The target is the transcription factor Pcc1 from Thermoprotei, possibly a single domain of it. The binder is an antibody Fv, made of heavy-chain and light-chain variable domains.

Target sequence: MQIQGDIIVNLDSFKTAKIMYEALNPEVKSAPSYRSKSSIFLEKSKIIITVNANDVTSFRAAVNSYLRLIHVISEVLSLT

Starting design: VH: QVQLVQSGAEVKKPGASVKVSCKASGYTLTDPLFHWVRQAPGQGLEYMGWINLERDKTNYAQKFQGRVTMTRDTSISTVYMEVRRLRSDDTAVYYCATGYGILDVWGQGTLVTVSS VL: DIVMTQSPSSLSASVGDRVTITCRASQNVDDLLHWYQHEPGKAPKLLIYAADSLQGGVTSRFSGSGSGTDFTLTISTLQPEDFATYYCLQGDDSPYTFGGGTKVDIK

Structure prediction before any mutation:
Amino acid sequence: MQIQGDIIVNLDSFKTAKIMYEALNPEVKSAPSYRSKSSIFLEKSKIIITVNANDVTSFRAAVNSYLRLIHVISEVLSLT
Amino acid sequence: QVQLVQSGAEVKKPGASVKVSCKASGYTLTDPLFHWVRQAPGQGLEYMGWINLERDKTNYAQKFQGRVTMTRDTSISTVYMEVRRLRSDDTAVYYCATGYGILDVWGQGTLVTVSS
Amino acid sequence: DIVMTQSPSSLSASVGDRVTITCRASQNVDDLLHWYQHEPGKAPKLLIYAADSLQGGVTSRFSGSGSGTDFTLTISTLQPEDFATYYCLQGDDSPYTFGGGTKVDIK
């Protein structure tokens, strides 16, 4: 089974999106799992993370990991 | 920090083709889009299109569709831009650039001269 | 394609002058408008991105303003190194498009 999904994060400015992208990019590009492969793209004020996985369990694990990281980064950005 | 290094100047005859390379050194990397811009003598900057180094995607300005092909070699972090059926008005300095569509890092430029 | 109308096409100014350059987009580009300085023999240099954000390493004499369709680059106190050609670029819709340029010459 092959599963692909996109996480789309719309932000209120390019500057904010660039900061979040730069925080996410190392984690997305260095993912250790061979059961899933992810890519990240910054377009204007939008971040797109594409997740490809061999099964639902691996897909859910990757997506949840990225959502937790996005939440943490978003909390840090709100304090600045 | 990313550096963009382009291939050297070229002299071509009308009707020929030219292929300019742009190698990203220090690329570790945060923006996969590589843009091509040219400037003919006495003219302004002209946007040509982009290629995604990591996904096999391109976008060409309408003026260049059908004559320009952008390609990539991800193993050496290099993009290429080829102009076919060259005309004398294709004489220009050709630049590659990157930076989230804001073009903040530029190659040194490649002069292409088209003359009989 | 989005047409970028830049004005003036050229101007003459003295060191110390305040210089203002404008760009108008043929449709809304939000704040995705960028300003470049171009000197002969060099690659273009980014000055201002996203309408009003100063690029790192660029002197604060440069500032940008505007959103939507009307944008302005301002040089507060013109210096000898500022005599160059300036371009706006819209990065909202592909293909991206440059303005026609503004050449700033010494008076």

The site spans helical residues F14, K15, K18, E22 and K29, the strand from S39 to E43, and loop residues S13 and K44. Numbering runs sequentially along each chain, without an antibody scheme, and residues with no chain label belong to the target.

Every structure and every effect on binding here is computed, not measured. Each mutant is built from and compared with the reference, the best design so far. The first reference is the starting design, which the prediction cannot place reliably on the target.

## Mutant 1

What do light-chain L32I in CDR-L1 and D92Y in CDR-L3 do together?

Result: Predicted binding is stronger, and both substitutions are kept. The antibody now settles on the target, with light-chain I32 against F14 and K44, and light-chain Y92 against K44. Nonpolar surfaces suit a phenyl ring and the hydrocarbon stem of a lysine, but neither substitution can be credited alone.

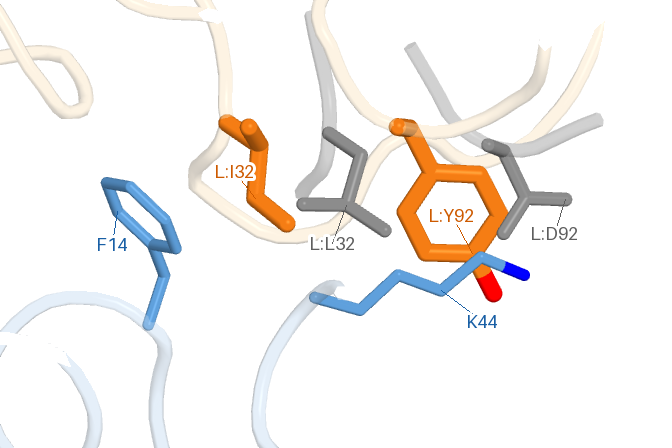
Light-chain L32I and D92Y beside F14 and K44, with old side chains gray, new ones orange and target residues blue. The close-ups each come from a single predicted structure, whose polar contacts are dashed; the description keeps to bonds found in a majority of the models.

## Mutant 2

How does heavy-chain P32T, in CDR-H1, affect the design?

Result: This mutant is expected to be a stronger binder and becomes the reference. The proline only grazes Y21, and the threonine has no lasting contact. Elsewhere, heavy-chain D104 gains a salt bridge with K18, though near the like-charged E22, and light-chain D31 hydrogen-bonds to the F14 backbone. The heavy-chain T30 backbone loses its hydrogen bond to Y21. Removing proline's constraint may let the loops seat differently.

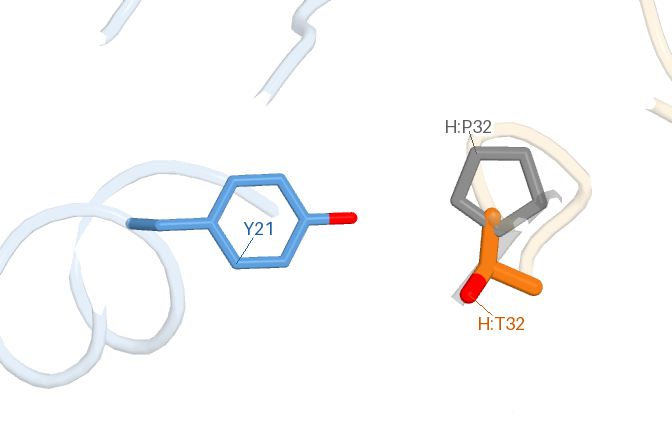
Heavy-chain P32T, shown with Y21.

## Mutant 3

Does heavy-chain I102V, in CDR-H3, make a difference?

Result: It is predicted to be harmless but no help, so the reference stands. Valine rests against F14 and K18 just as isoleucine does, which suggests that the extra carbon adds little.

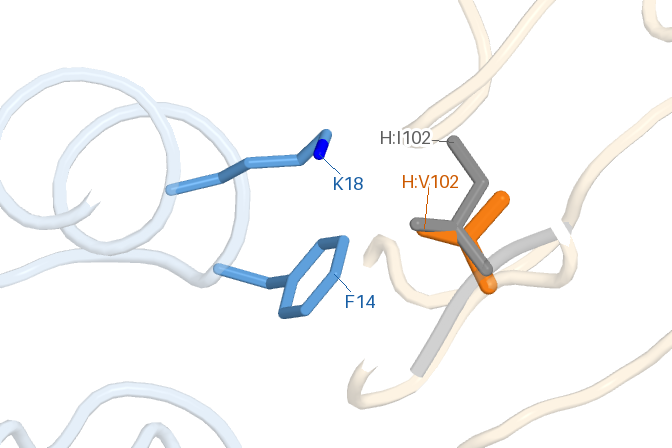
Heavy-chain I102V beside F14 and K18.

## Mutant 4

What follows from pairing heavy-chain Y100N and D104E in CDR-H3?

Result: The pair is predicted to be helpful and is carried forward. Heavy-chain N100 keeps the tyrosine's contacts with F41 and L42 but gives up Y21. Heavy-chain E104, like the aspartate, pairs with K18 and sits near E22. Heavy-chain D31 takes over from heavy-chain R55 against F41, and the heavy-chain T28 backbone gains a hydrogen bond to K29. A smaller side chain and a longer acid may ease the fit, though their effects cannot be separated.

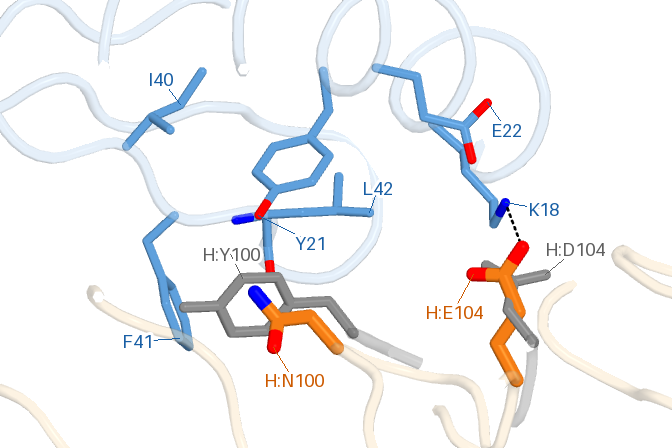
Heavy-chain Y100N and D104E among K18, Y21, E22, I40, F41 and L42.

## Mutant 5

What happens with heavy-chain Y27W, in CDR-H1?

Result: Predicted binding is about the same, and the tyrosine stays. It lies against K29, whereas tryptophan only brushes that residue, so this contact probably contributes little.

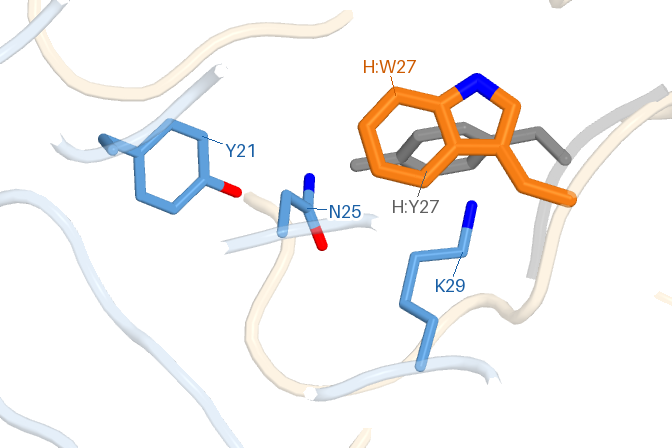
Heavy-chain Y27W near Y21, N25 and K29.

## Mutant 6

How does the design fare with light-chain A50D in CDR-L2 and D93T in CDR-L3?

Result: It is expected to be a much weaker binder, and both substitutions are dropped. No reliable binding arrangement emerges. In the reference, light-chain A50 nestles against F14 and K15, and light-chain D93 forms a salt bridge with K44. Putting a charge against the phenyl ring could be costly, as could removing the lysine's partner.

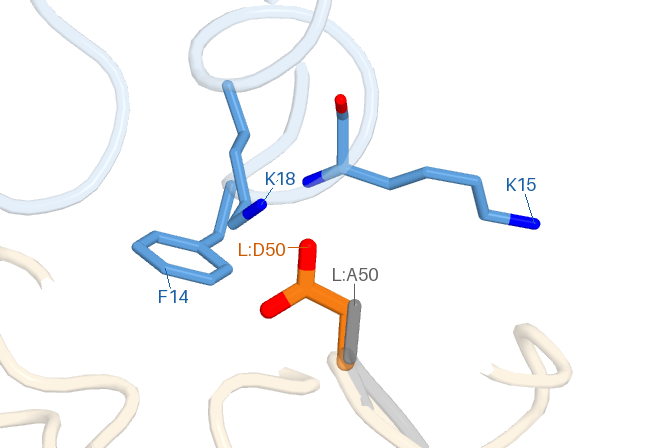
Light-chain A50D with F14, K15 and K18, the mutant overlaid on the reference's pose.

## Mutant 7

What is the effect of light-chain H34I in CDR-L1 combined with Y92D in CDR-L3?

Result: Predicted binding is weaker, so the reference is unchanged. Light-chain H34 touches F14, but isoleucine makes no consistent contact. Light-chain D92 offers K44 a backbone hydrogen bond in place of the tyrosine's packing. The salt bridge from light-chain D93 to K44 disappears, as does the bond from heavy-chain T28 to K29. Either ring may matter, and an added acid does not guarantee an added salt bridge.

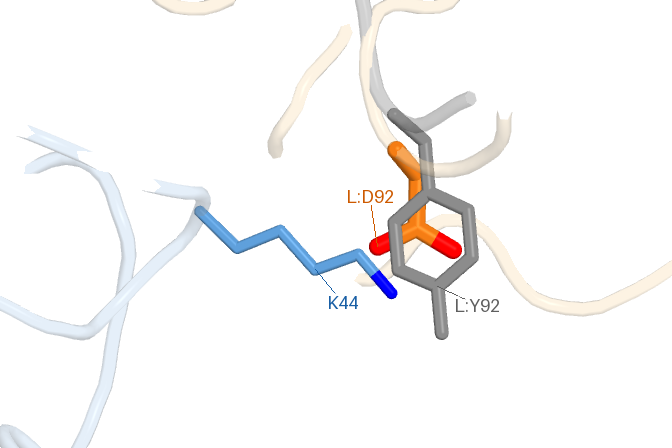
Light-chain Y92D beside K44.

## Mutant 8

What does light-chain S53N, in CDR-L2, do?

Result: It is predicted to be very harmful and is discarded. The serine just reaches K15, and asparagine holds no contact. The antibody shifts, parting heavy-chain I102 from K18 and breaking the hydrogen bonds from heavy-chain T28 to K29 and from light-chain D31 to the F14 backbone. The serine's slight contact does not explain so large an effect.

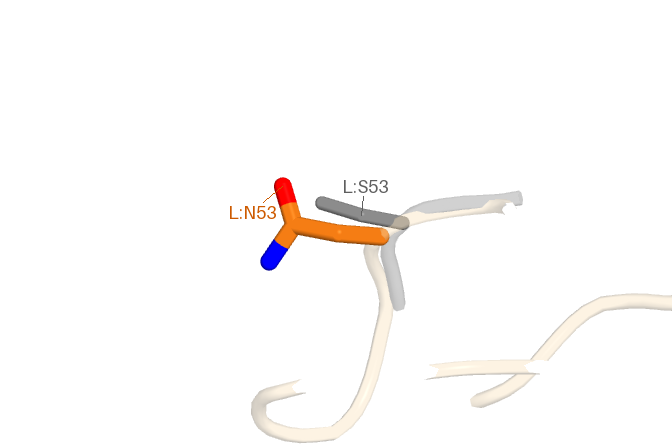
Light-chain S53N, with the reference overlaid on the mutant's pose and no target residue close enough to draw.

## Mutant 9

How do heavy-chain E54K in CDR-H2 and G101N in CDR-H3 change things?

Result: The mutant is expected to be a stronger binder and replaces the reference. Heavy-chain K54 skims S39, where glutamate had no regular contact. Heavy-chain G101 hardly meets F14, while asparagine fits against F14 and K44 and hydrogen-bonds to the K44 backbone. Heavy-chain N100 loses its packing against L42, though it hydrogen-bonds to that residue's backbone, and heavy-chain T28 loses its bond to K29. The new asparagine is the likelier source of the gain, but the pair is not separated.

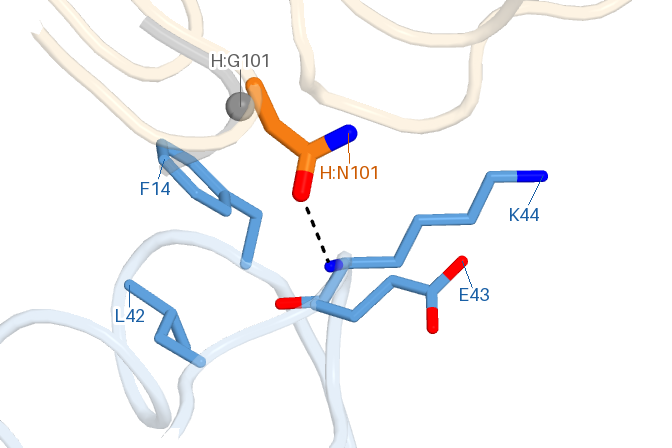
Heavy-chain G101N among F14, L42, E43 and K44.

## Mutant 10

What comes of heavy-chain E104R in CDR-H3 together with light-chain I32V in CDR-L1?

Result: Predicted binding is far weaker, and neither is kept. The mutant cannot be placed with confidence. Arginine might seem to suit E22, but it replaces the partner of K18 with a like charge. Valine also offers less surface where isoleucine meets F14 and K44. Either change could be responsible.

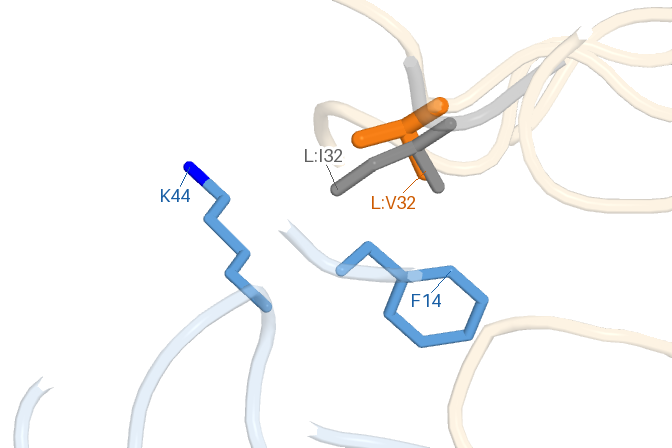
Light-chain I32V with F14 and K44, the mutant overlaid on the reference's pose.

## Mutant 11

What about heavy-chain N100Y and N101D, side by side in CDR-H3?

Result: Together they are predicted to be very harmful, so both asparagines stay. The mutant finds no dependable position. In the reference, these residues hydrogen-bond to the backbones of L42 and K44, respectively. Aspartate has asparagine's shape but lacks its side-chain hydrogen-bond donor. Tyrosine is accommodated in earlier designs, next to glycine, but may be crowded here.

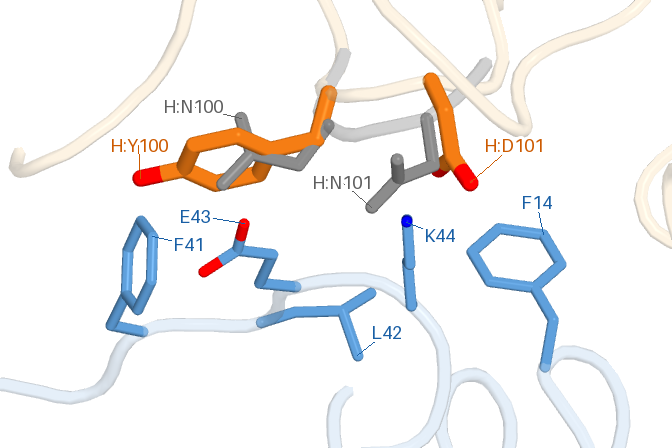
Heavy-chain N100Y and N101D with F14 and F41 through K44, the mutant overlaid on the reference's pose.

## Mutant 12

How does heavy-chain N101M, in CDR-H3, compare?

Result: This is expected to be a much weaker binder, and the reference holds. Methionine spreads across F14, L42, E43 and K44, but the hydrogen bond to the K44 backbone is gone. Heavy-chain N100 also loses its bond to L42, and heavy-chain I102 leaves F14. Broader packing apparently cannot replace a small amide that pairs with the backbone and leaves room for its neighbours.

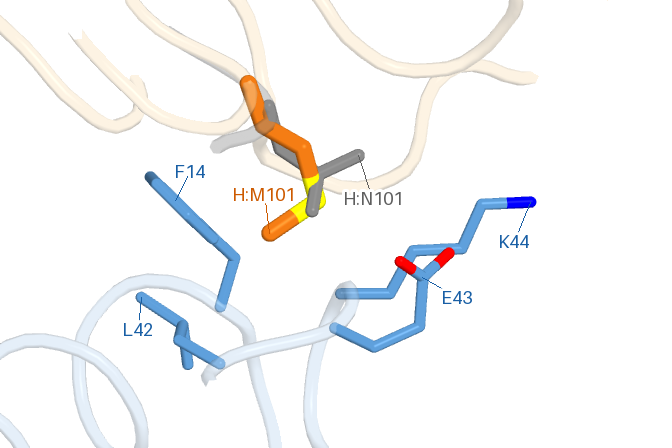
Heavy-chain N101M among F14, L42, E43 and K44.

## Mutant 13

What does light-chain I32F, in CDR-L1, bring?

Result: Predicted binding is much weaker, and isoleucine is retained. Phenylalanine still meets F14 and K44, but light-chain A50 loses touch with F14. The larger ring may disturb the fit around F14, although the contacts only partly account for the drop.

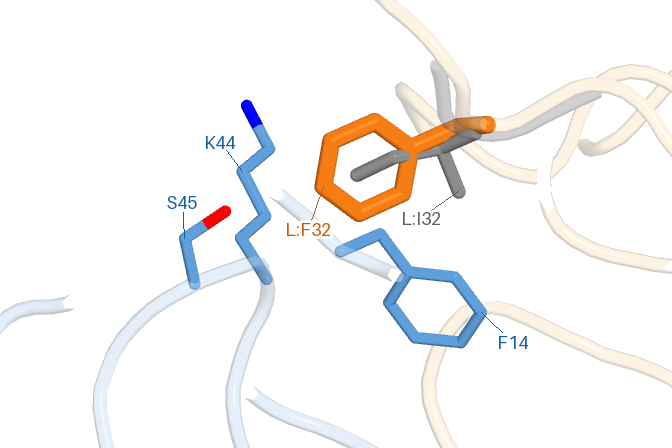
Light-chain I32F near F14, K44 and S45.

## Mutant 14

Does heavy-chain T30Q, in CDR-H1, matter?

Result: It is predicted to be harmless, with no clear gain, and is not adopted. Glutamine lies against K29, which threonine scarcely reaches. Closer contact with this lysine seems to earn little.

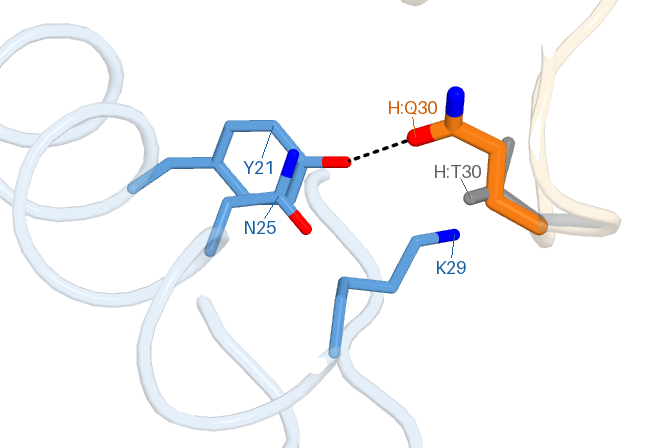
Heavy-chain T30Q near Y21, N25 and K29.

## Mutant 15

How does the design respond to heavy-chain E104W, in CDR-H3?

Result: The substitution is predicted to be very harmful and is set aside. The prediction no longer settles on a complex. Tryptophan removes the like charge near E22, but it cannot form the salt bridge with K18 and adds bulk. As with the arginine mutant, losing the acid plausibly outweighs any relief from repulsion.

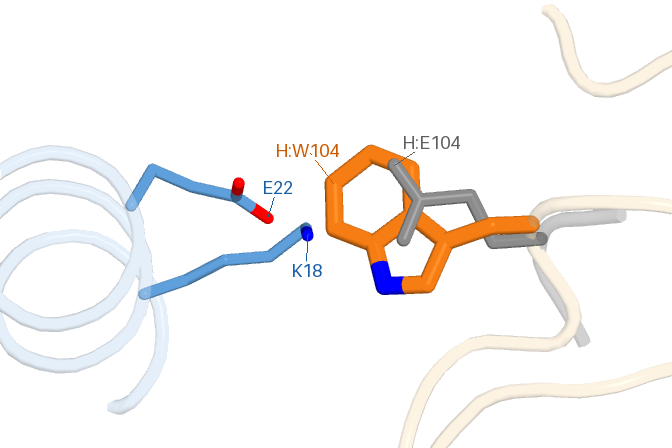
Heavy-chain E104W with K18 and E22, the mutant overlaid on the reference's pose.

## Mutant 16

What do heavy-chain N101K in CDR-H3 and light-chain Y92E in CDR-L3 do in combination?

Result: Predicted binding is far weaker, and both are rejected. The mutant's position on the target is uncertain. Both original residues touch K44, and the asparagine also meets F14 and bonds to the K44 backbone. Lysine would bring a long, positive side chain next to K44, while glutamate removes the ring that lies against it. The loss cannot be assigned to either alone.

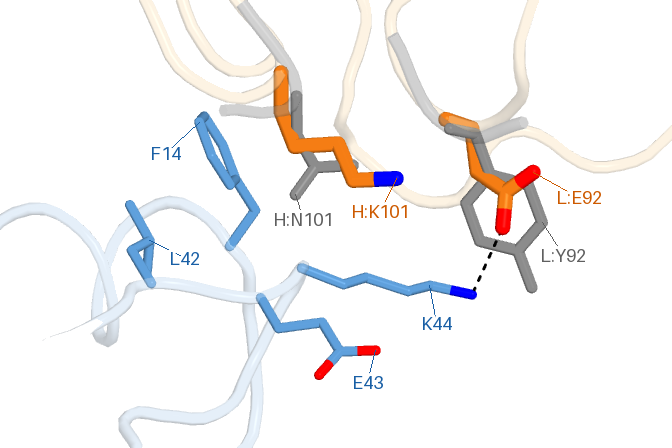
Heavy-chain N101K and light-chain Y92E with F14, L42, E43 and K44.

## The final design

The best design overall is mutant 9, carrying heavy-chain P32T, E54K, Y100N, G101N and D104E, and light-chain L32I and D92Y. Its interface is predicted with confidence, and it is expected to be a much stronger binder than the starting design.

Final sequence: VH: QVQLVQSGAEVKKPGASVKVSCKASGYTLTDTLFHWVRQAPGQGLEYMGWINLKRDKTNYAQKFQGRVTMTRDTSISTVYMEVRRLRSDDTAVYYCATGNNILEVWGQGTLVTVSS VL: DIVMTQSPSSLSASVGDRVTITCRASQNVDDILHWYQHEPGKAPKLLIYAADSLQGGVTSRFSGSGSGTDFTLTISTLQPEDFATYYCLQGYDSPYTFGGGTKVDIK

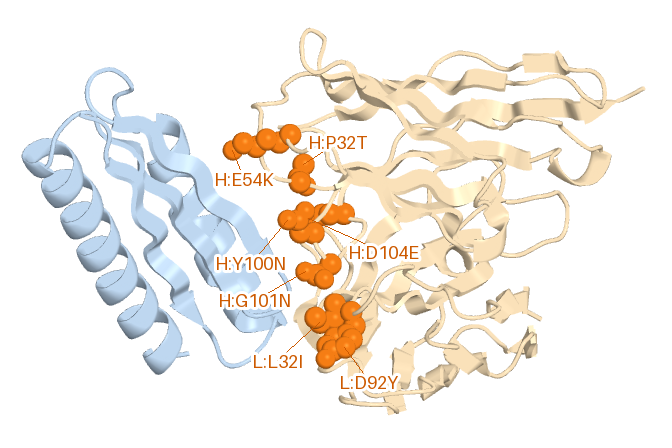
The whole final complex, with the target pale blue, the antibody pale orange and side chains that differ from the start as orange spheres.

## What this target wants

The predictions favor a close fit around F14, supplied by light-chain D31, I32, H34 and A50 and heavy-chain N101 and I102. Isoleucine suits light-chain position 32, while either isoleucine or valine serves at heavy-chain position 102. They also favor hydrogen bonds to the target's backbone: small, neutral amides at heavy-chain positions 100 and 101 reach L42 and K44, and light-chain D31 reaches F14 and K15.

The lysines are best met with acids at their tips and nonpolar surface alongside. Heavy-chain E104 pairs with K18 despite nearby E22, light-chain D52 with K15, and light-chain D93 with K44. Light-chain Y49 and Y92 lie against K18 and K44, respectively. Heavy-chain T28 and D31 add contacts with K29 and F41, but the substitutions tried near K29 make little predicted difference.

The clearest things to avoid, each predicted to be very harmful alone, are methionine at heavy-chain 101, tryptophan at heavy-chain 104, phenylalanine at light-chain 32 and asparagine at light-chain 53. With less certainty, since the evidence comes from paired substitutions, the predictions also disfavor a charge at heavy-chain 101, a base at heavy-chain 104, acids at light-chain 50 or 92, and the loss of light-chain H34 or D93.